Scientist: The target is YncA, an L-amino acid N-acyltransferase from Actinomycetes: MTNEHAPAIEETPAAPAQYVIRAATAEDATGIAEAHVSSWQTAYRGLLPQALLDGLSVERRTVQWQRDIHSGNFDVHVATDPAGHVGGFIATGRSRDDDTAETVGELIAIYLRPQLWSLGLGGRLHAAGIAGLATRFEQATLWVLDGNARSRAFYERQGWQPDGTVKRNTIGDAEVVEVRYRRRFDGHAQNA

The starting design is a 64-residue minibinder: MTLRDYLRERGFSDDFIDFLRDFFRRNGLDFDFDDEEYDEEELEEMYYELIDLFLFSFSRQFSK

Here is the predicted structure of the unmutated complex.
């Protein structure tokens, strides 16, 4: 007996309303790493080499998230279902760009498991991350690939705008362009 | 074997390996892709470290 035709190993996620947004602990690191790796593998299929995507390691990413959460280098929030499974996360902190003041934060990462995309949960995670950034910073930045129309549309709907800064790289003859986005925090901007 | 040889065996093109080298170099991480030879255990650790660093760094910009 063989499992050659094993069906999709998809979990049926809890309904979006059942997810709770809360601060992460180190115990969440595996779930965060799973969401990070799976979302990356889905989002960048066809854009980055499959060999790179196949080489991503949940185990290694778990160790790094445990370290980052424990050290307090980033503010991390998770969306968890009633069983404690992580459906997504957001990480925020101080801007790491060399042309920004210490009053500038960064949206470092926001990812959902692919099965939870387009169900409103990303906006809830984003709201938690923005609330945290706004307590510490006057504005924040993020970087996104120019060709990632889905993420750019999401960020624009959430009040981010390109700030005019780009970075250009190449893979052979193909251009790789990253665009910086910026959002200000002024007590009222979050509901525009 | 070199890190480049190891990456080729895993299906990376030379164009992408060159991109990775330039990407990490701009972030102050000067992996030796071409000159030094390493044993398989060292290469495996370097490979997964490099892939994980790219996962974390490429989705957002490096500090310069």
């Amino acid at each position: 007996m063989t499992n050659e035709h094993a069906p999709a190993i998809e979990e049926t996620p809890a309904a979006p309303a059942q997810y709770v947004i809360r601060a992460a602990t180190a115990e969440d690191a595996t779930g965060i790493a799973e969401a990070h790796v799976s979302s990356w593998q889905t989002a960048y299929r066809g854009l980055l080499p499959q060999a790179l995507l196949d080489g991503l390691s949940v185990e290694r990413r778990t160790v790094q998230w445990q370290r980052d959460i424990h050290s307090g280098n980033f503010d991390v929030h998770v969306a968890t279902d009633p069983a404690g499974h992580v459906g997504g996360f957001i990480a925020t902190g101080r801007s790491r760009d060399d042309d920004t003041a210490e009053t500038v934060g960064e949206l470092i990462a926001i990812y959902l498991r692919p099965q939870l995309w387009s169900l409103g949960l990303g906006g809830r995670l984003h709201a938690a991350g923005i609330a945290g950034l706004a307590t510490r910073f006057e504005q924040a930045t993020l970087w996104v690939l120019d060709g990632n129309a889905r993420s750019r549309a999401f960020y624009e709907r959430q009040g981010w705008q390109p700030d005019g800064t780009v970075k250009r790289n190449t893979i052979g003859d193909a251009e790789v362009v990253e665009v910086r986005y910026r959002r200000r925090f002024d007590g009222h901007a979050q509901n525009a | 074997m070199t890190l480049r040889d190891y990456l080729r065996e895993r299906g990376f093109s030379d164009d992408f390996i060159d991109f990775l080298r330039d990407f990490f170099r701009r972030n102050g991480l000067d992996f030796d892709f071409d000159d030094e030879e390493y044993d398989e255990e060292e290469l495996e650790e370097m490979y997964y470290e490099l892939i994980d660093l790219f996962l974390f760094s490429f989705s957002r910009q490096f500090s310069k």

Where does it sit?

Colleague: Its third helix lies against the target's Trp40, Leu52, Leu56, Arg60 and Arg61, its second helix meets Pro49 and Ile171, and its tail reaches Leu145. Every structure and outcome here is a model's prediction, untested by experiment. We compare each mutant with the baseline, the best design so far.

Scientist: Binder Leu55 rests against the target's His36, Trp40, Leu56 and Arg61. Is L55I predicted to impair binding?

Colleague: Yes, so the baseline stays. Isoleucine keeps those neighbours, but binder Asp52 loses its salt bridge to target Arg61. Branching near the backbone may fit less well here.

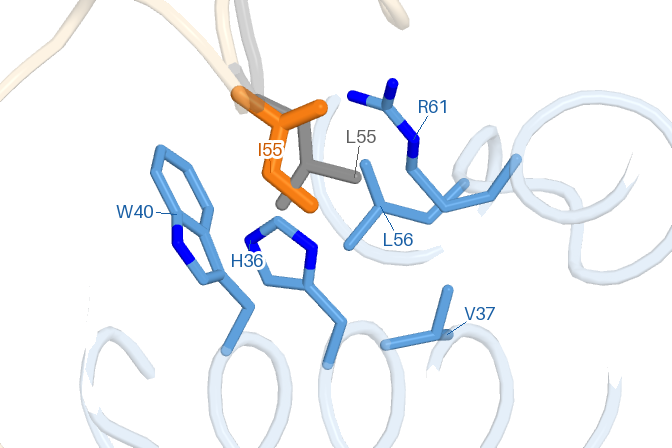
L55I beside target His36, Trp40 and Arg61, with the old side chain gray, the new one orange and target residues blue. These views use one predicted model apiece and draw its polar contacts as dashes; a bond that most other predictions lack is treated as absent in the text.

Scientist: Binder Tyr47 grazes target Gly55, Phe58 contacts target Trp40 and Leu145, and Phe62 has no steady partner. Which way do Y47L, F58L and F62V push predicted binding?

Colleague: Sharply downward, leaving no reliable pose. Three rings go together; Phe58 has the clearest contacts to lose, but its effect isn't isolated.

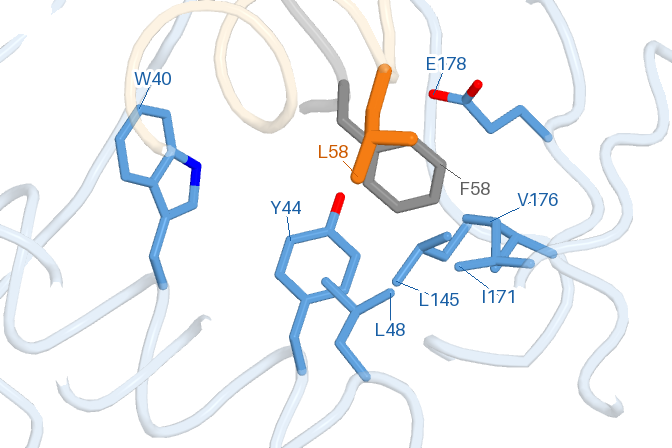
F58L with target Trp40, Tyr44 and Leu145.

Scientist: Binder Phe12 covers target Ala51 and Leu52, Tyr48 meets target Gly55 and Arg60, and Phe62 is loose. Would F12E, Y48E and F62L make a stronger or weaker candidate?

Colleague: Far weaker, the model suggests, and it cannot place the binder confidently. Putting charges where rings pack may be costly.

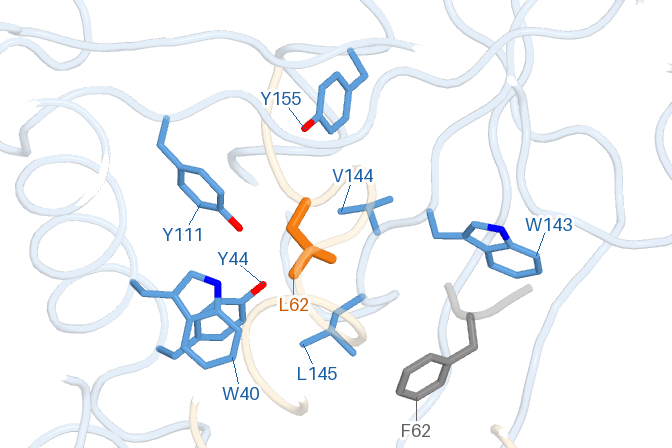
F62L on the earlier pose, with target Tyr111, Trp143 and Tyr155.

Scientist: Do F12Y and L55R, at the binder's contacts with target Leu52 and Trp40 respectively, impair modelled binding?

Colleague: Yes, severely, with no dependable pose. Arginine would bring positive charge into a largely hydrophobic pocket beside target Arg61, a plausible cause.

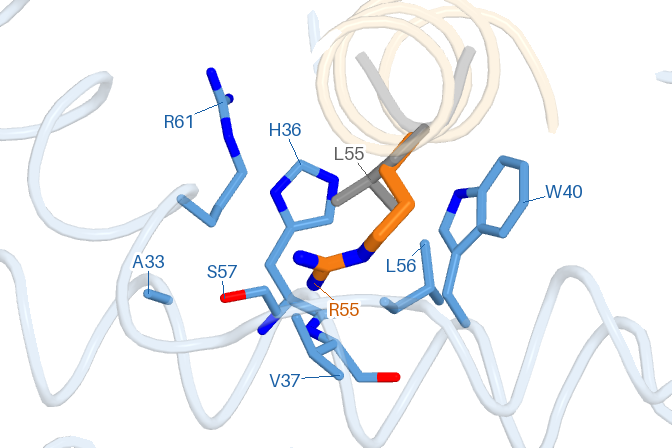
L55R on the earlier pose, with target Val37, Trp40 and Arg61.

Scientist: Take F12Y with S59Y and Q61M. Binder Phe12 meets target Leu52, Ser59 touches Trp40 and Tyr111, and Gln61 brushes Trp143. Where does predicted binding go?

Colleague: It stays about level, and so does not replace the baseline. Binder Tyr12 hydrogen-bonds to target Leu52's backbone and Tyr59 contacts Trp40 and Ile108, while other contacts fade. Tolerance of Tyr12 here points toward L55R as the previous mutant's problem.

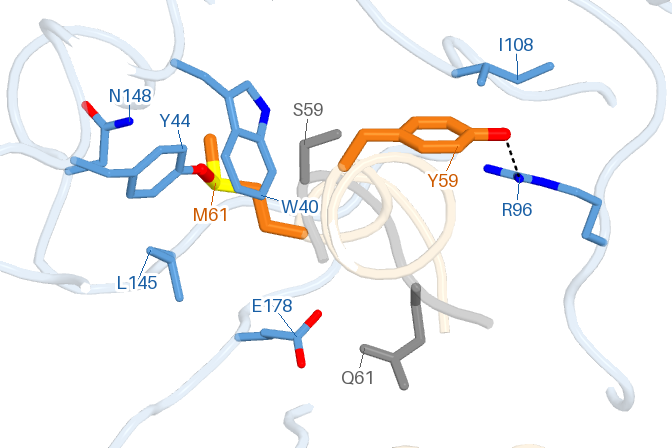
S59Y and Q61M with target Trp40, Ile108 and Glu178.

Scientist: Binder Asp15 touches target Ile171 and Gly172, Phe56 lies against Arg61, Trp65, Phe74 and Ile108, and Gln61 skims Trp143. Stronger or weaker with D15S, F56R and Q61K?

Colleague: Much weaker, by prediction. The pose shifts, binder Ser15 has no steady contact, and Arg56 meets only target Gln64. Added positive charge near target Arg61 may be repelled.

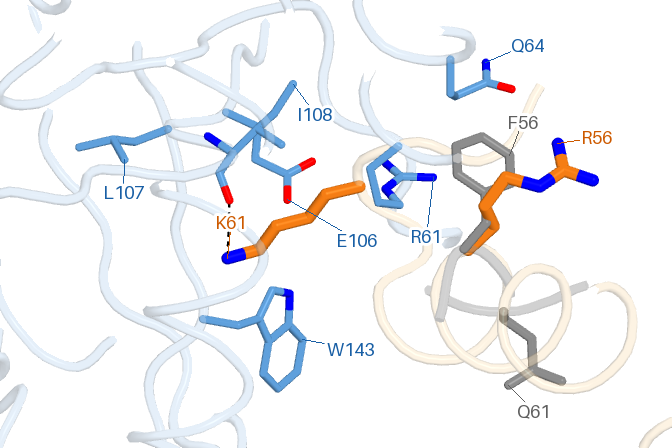
Q61K and F56R with target Arg61, Gln64 and Ile108, the old binder laid onto the new pose.

Scientist: Binder Arg26 grazes target Arg168 and Asn169, Phe56 has that same patch, and Phe62 is unattached. Are R26Y, F56V and F62D expected to impair binding?

Colleague: No, it is roughly intact, and we keep the baseline. Binder Tyr26 reaches target Lys167, Val56 retains only Arg61, and Asp62 stays loose. The ring at 56 seems dispensable, though new hydrogen bonds from binder Ser59 may compensate.

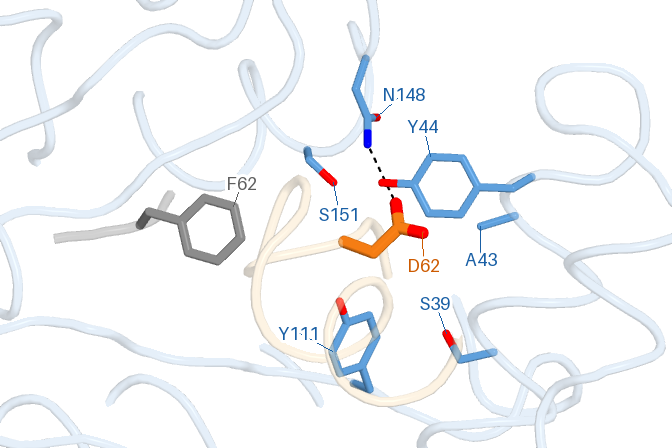
F62D near target Ala43, Tyr44 and Asn148, the old binder laid onto the new pose.

Scientist: Binder Ile51 sits on target Leu52, Gly55 and Leu56. In which direction does I51V push computed binding?

Colleague: Upward, making this the baseline. Valine keeps all three contacts, and binder Tyr47 now hydrogen-bonds to target Gly55's backbone. Shedding one carbon may let the helix settle closer.

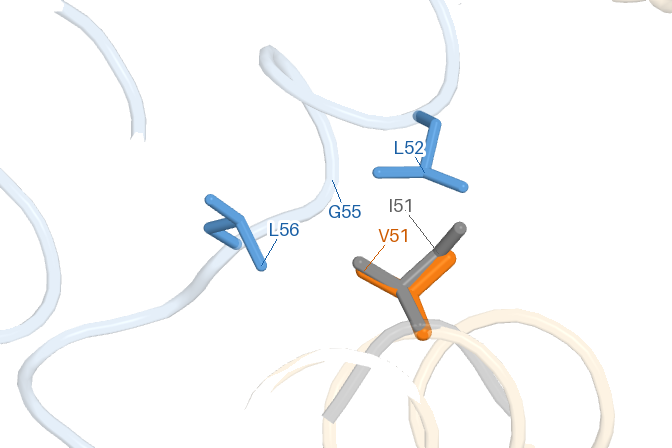
I51V against target Leu52, Gly55 and Leu56.

Scientist: Binder Tyr48 meets target Gly55 and Arg60, and in this baseline Phe62 nestles among Ile110, Phe154 and Tyr155. Would Y48Q with F62L be stronger or weaker?

Colleague: Weaker in the predictions, so neither is kept. The pose moves, binder Gln48 meets target Ser57 instead, and Leu62 leaves the aromatic patch. Either lost ring could matter.

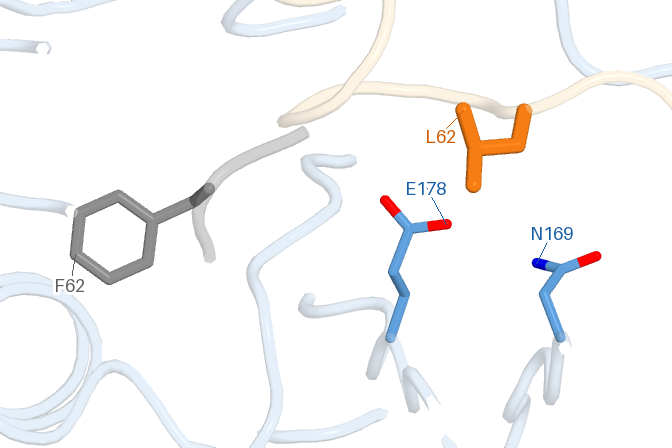
F62L near target Asn169 and Glu178, the old binder laid onto the new pose.

Scientist: Binder Tyr47 hydrogen-bonds to target Ala51 and Gly55, Leu55 occupies the Trp40 pocket, and Lys64 brushes Trp117. Do Y47F, L55M and K64M impair predicted binding?

Colleague: No, they improve it, and all three join the baseline. Binder Phe47 gives up the hydrogen bonds, but Met55 adds target Val37, and Met64 reaches Ile110, Gly122 and Phe154. Flexible, nonpolar methionine plausibly suits both pockets, though the credit can't be divided.

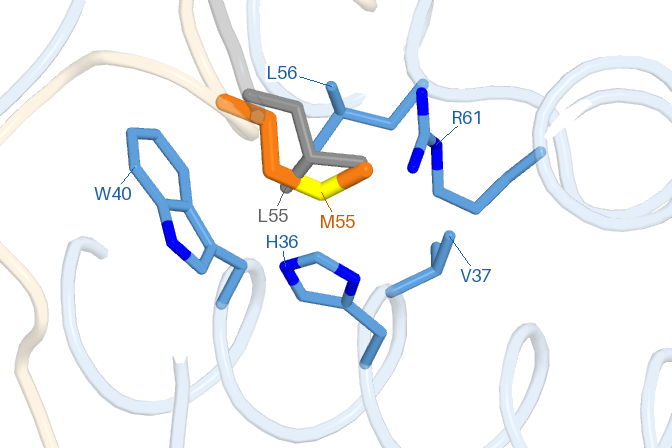
L55M among target His36, Val37 and Trp40.

Scientist: Binder Phe23 grazes target Glu178, Phe56 adjoins Arg61 and Trp65, and Phe62 contacts Phe154 and Tyr155. Which way do F23M, F56W and F62V move modelled binding?

Colleague: Downward. Binder Met23 and Val62 find no steady partners, and Trp56 only skims target Arg61 and Arg96. Lost packing is the likely cost.

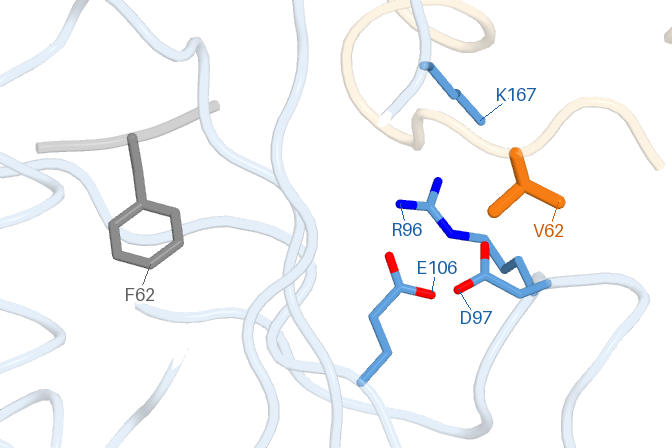
F62V near target Arg96, Asp97 and Glu106, the old binder laid onto the new pose.

Scientist: Binder Arg10 brushes target Ala51, Phe16 spans Leu48, Pro49, Leu52 and Ile171, and Arg26 hydrogen-bonds to Arg168's backbone. Stronger or weaker with R10H, F16L and R26E?

Colleague: Far weaker, it is predicted. Binder His10 changes little, but Leu16 loses both target leucines and Glu26 loses the hydrogen bond. Leucine may be too small to span that patch.

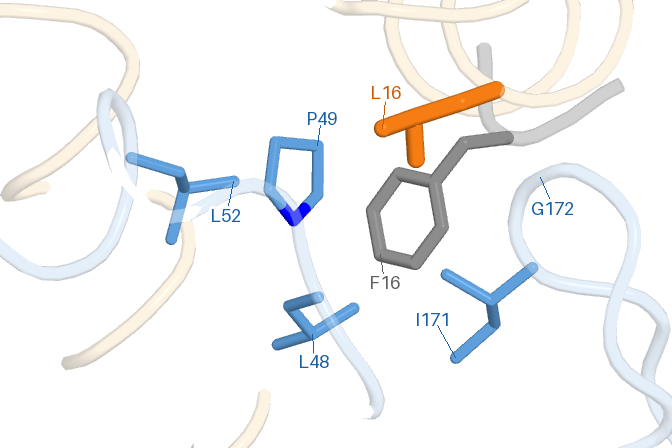
F16L with target Leu48, Pro49, Leu52 and Ile171.

Scientist: Binder Met55 fills the pocket by target Val37, and Gln61 hydrogen-bonds to target Tyr44 and Asn148. Do M55W and Q61L impair computed binding?

Colleague: Yes, greatly. The pose shifts, binder Trp55 moves toward target Tyr44 and Leu48, and Leu61 cannot make those side-chain bonds. Tryptophan is probably too bulky for the pocket.

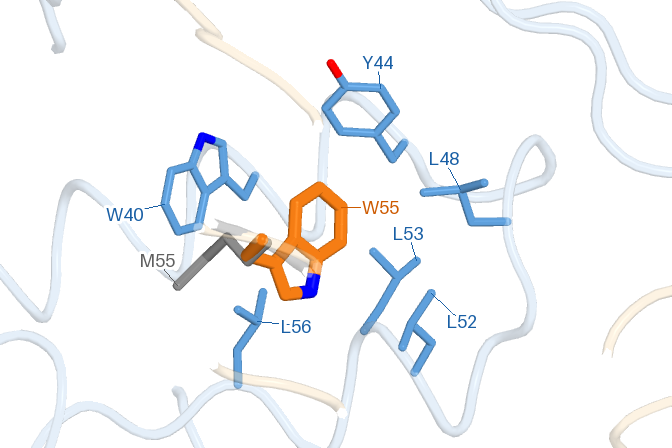
M55W with target Trp40, Tyr44 and Leu48, the old binder laid onto the new pose.

Scientist: Binder Arg60 pairs with target Glu106 close to Arg96, while Phe62 and Met64 share Ile110 and Phe154. Where do R60H, F62E and M64L push predicted binding?

Colleague: Nowhere much, so the baseline stands. Binder His60 hydrogen-bonds to target Tyr44, Glu62 touches Asn148, and Leu64 keeps Ile110 and Phe154. The tail apparently trades one set of contacts for another.

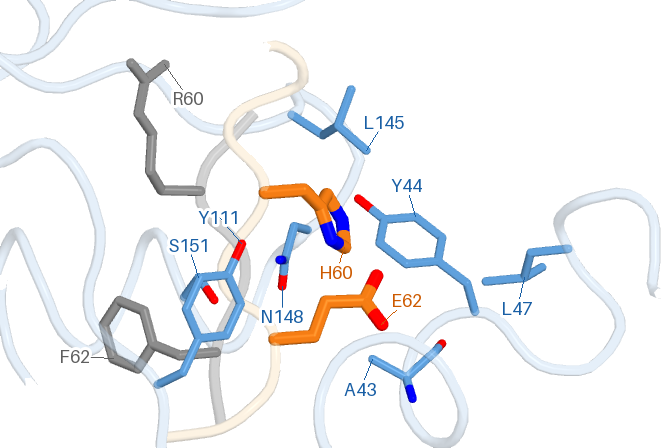
R60H and F62E with target Tyr44, Leu145 and Asn148.

Scientist: Binder Phe56 lies against target Arg61, Trp65, Phe74 and Ile108, and Ser57 has no steady contact. Would F56D with S57L be stronger or weaker?

Colleague: Stronger, the model suggests, and both are kept. Binder Asp56 forms a salt bridge with target Arg61, and Asp52 gains one with Arg60, though Glu45 loses its own. Charge pairing may outweigh the lost ring. Leu57 has no steady partner, but could help by favoring a helix.

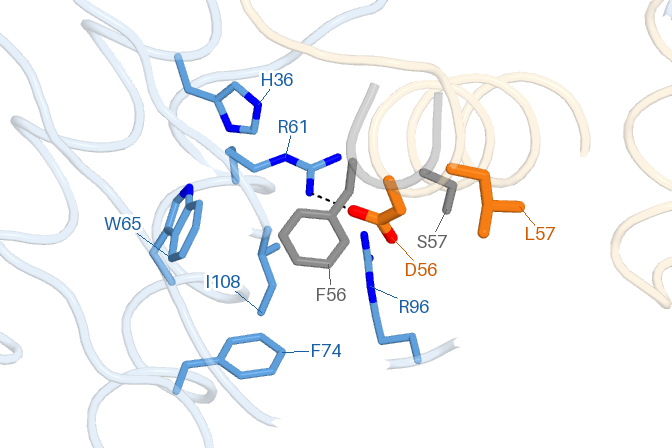
F56D and S57L with target Arg61, Trp65 and Phe74.

Scientist: Which design is best overall?

Colleague: That one, carrying Y47F, I51V, L55M, F56D, S57L and K64M. It is predicted to bind far better than the start, with a confidently modelled interface: MTLRDYLRERGFSDDFIDFLRDFFRRNGLDFDFDDEEYDEEELEEMFYELVDLFMDLFSRQFSM

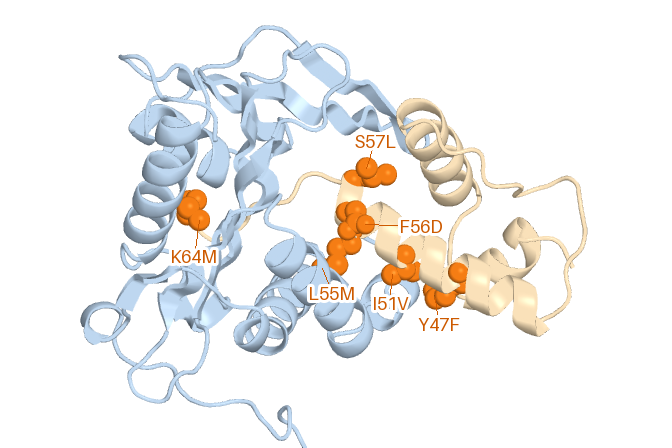
The final complex, target pale blue and binder pale orange, with substituted side chains as orange spheres.

Scientist: So what does this target want?

Colleague: The predictions favor a hydrophobic core with acidic neighbours. Binder Phe12, Phe16, Phe19, Phe54 and Phe58 cover the target's surface around Leu52, Ile171 and Trp40, and Tyr48 meets Arg60. Position 51 prefers valine to isoleucine, and methionine appears to suit 55 and 64. Binder Asp52 and Asp56 pair with target Arg60 and Arg61.

The predictions argue against isoleucine at 55 and, less certainly because substitutions came together, against tryptophan or arginine at 55 and 56, or giving up the rings at 16, 48 and 58. The tail's contacts vary between models, so they deserve the least trust.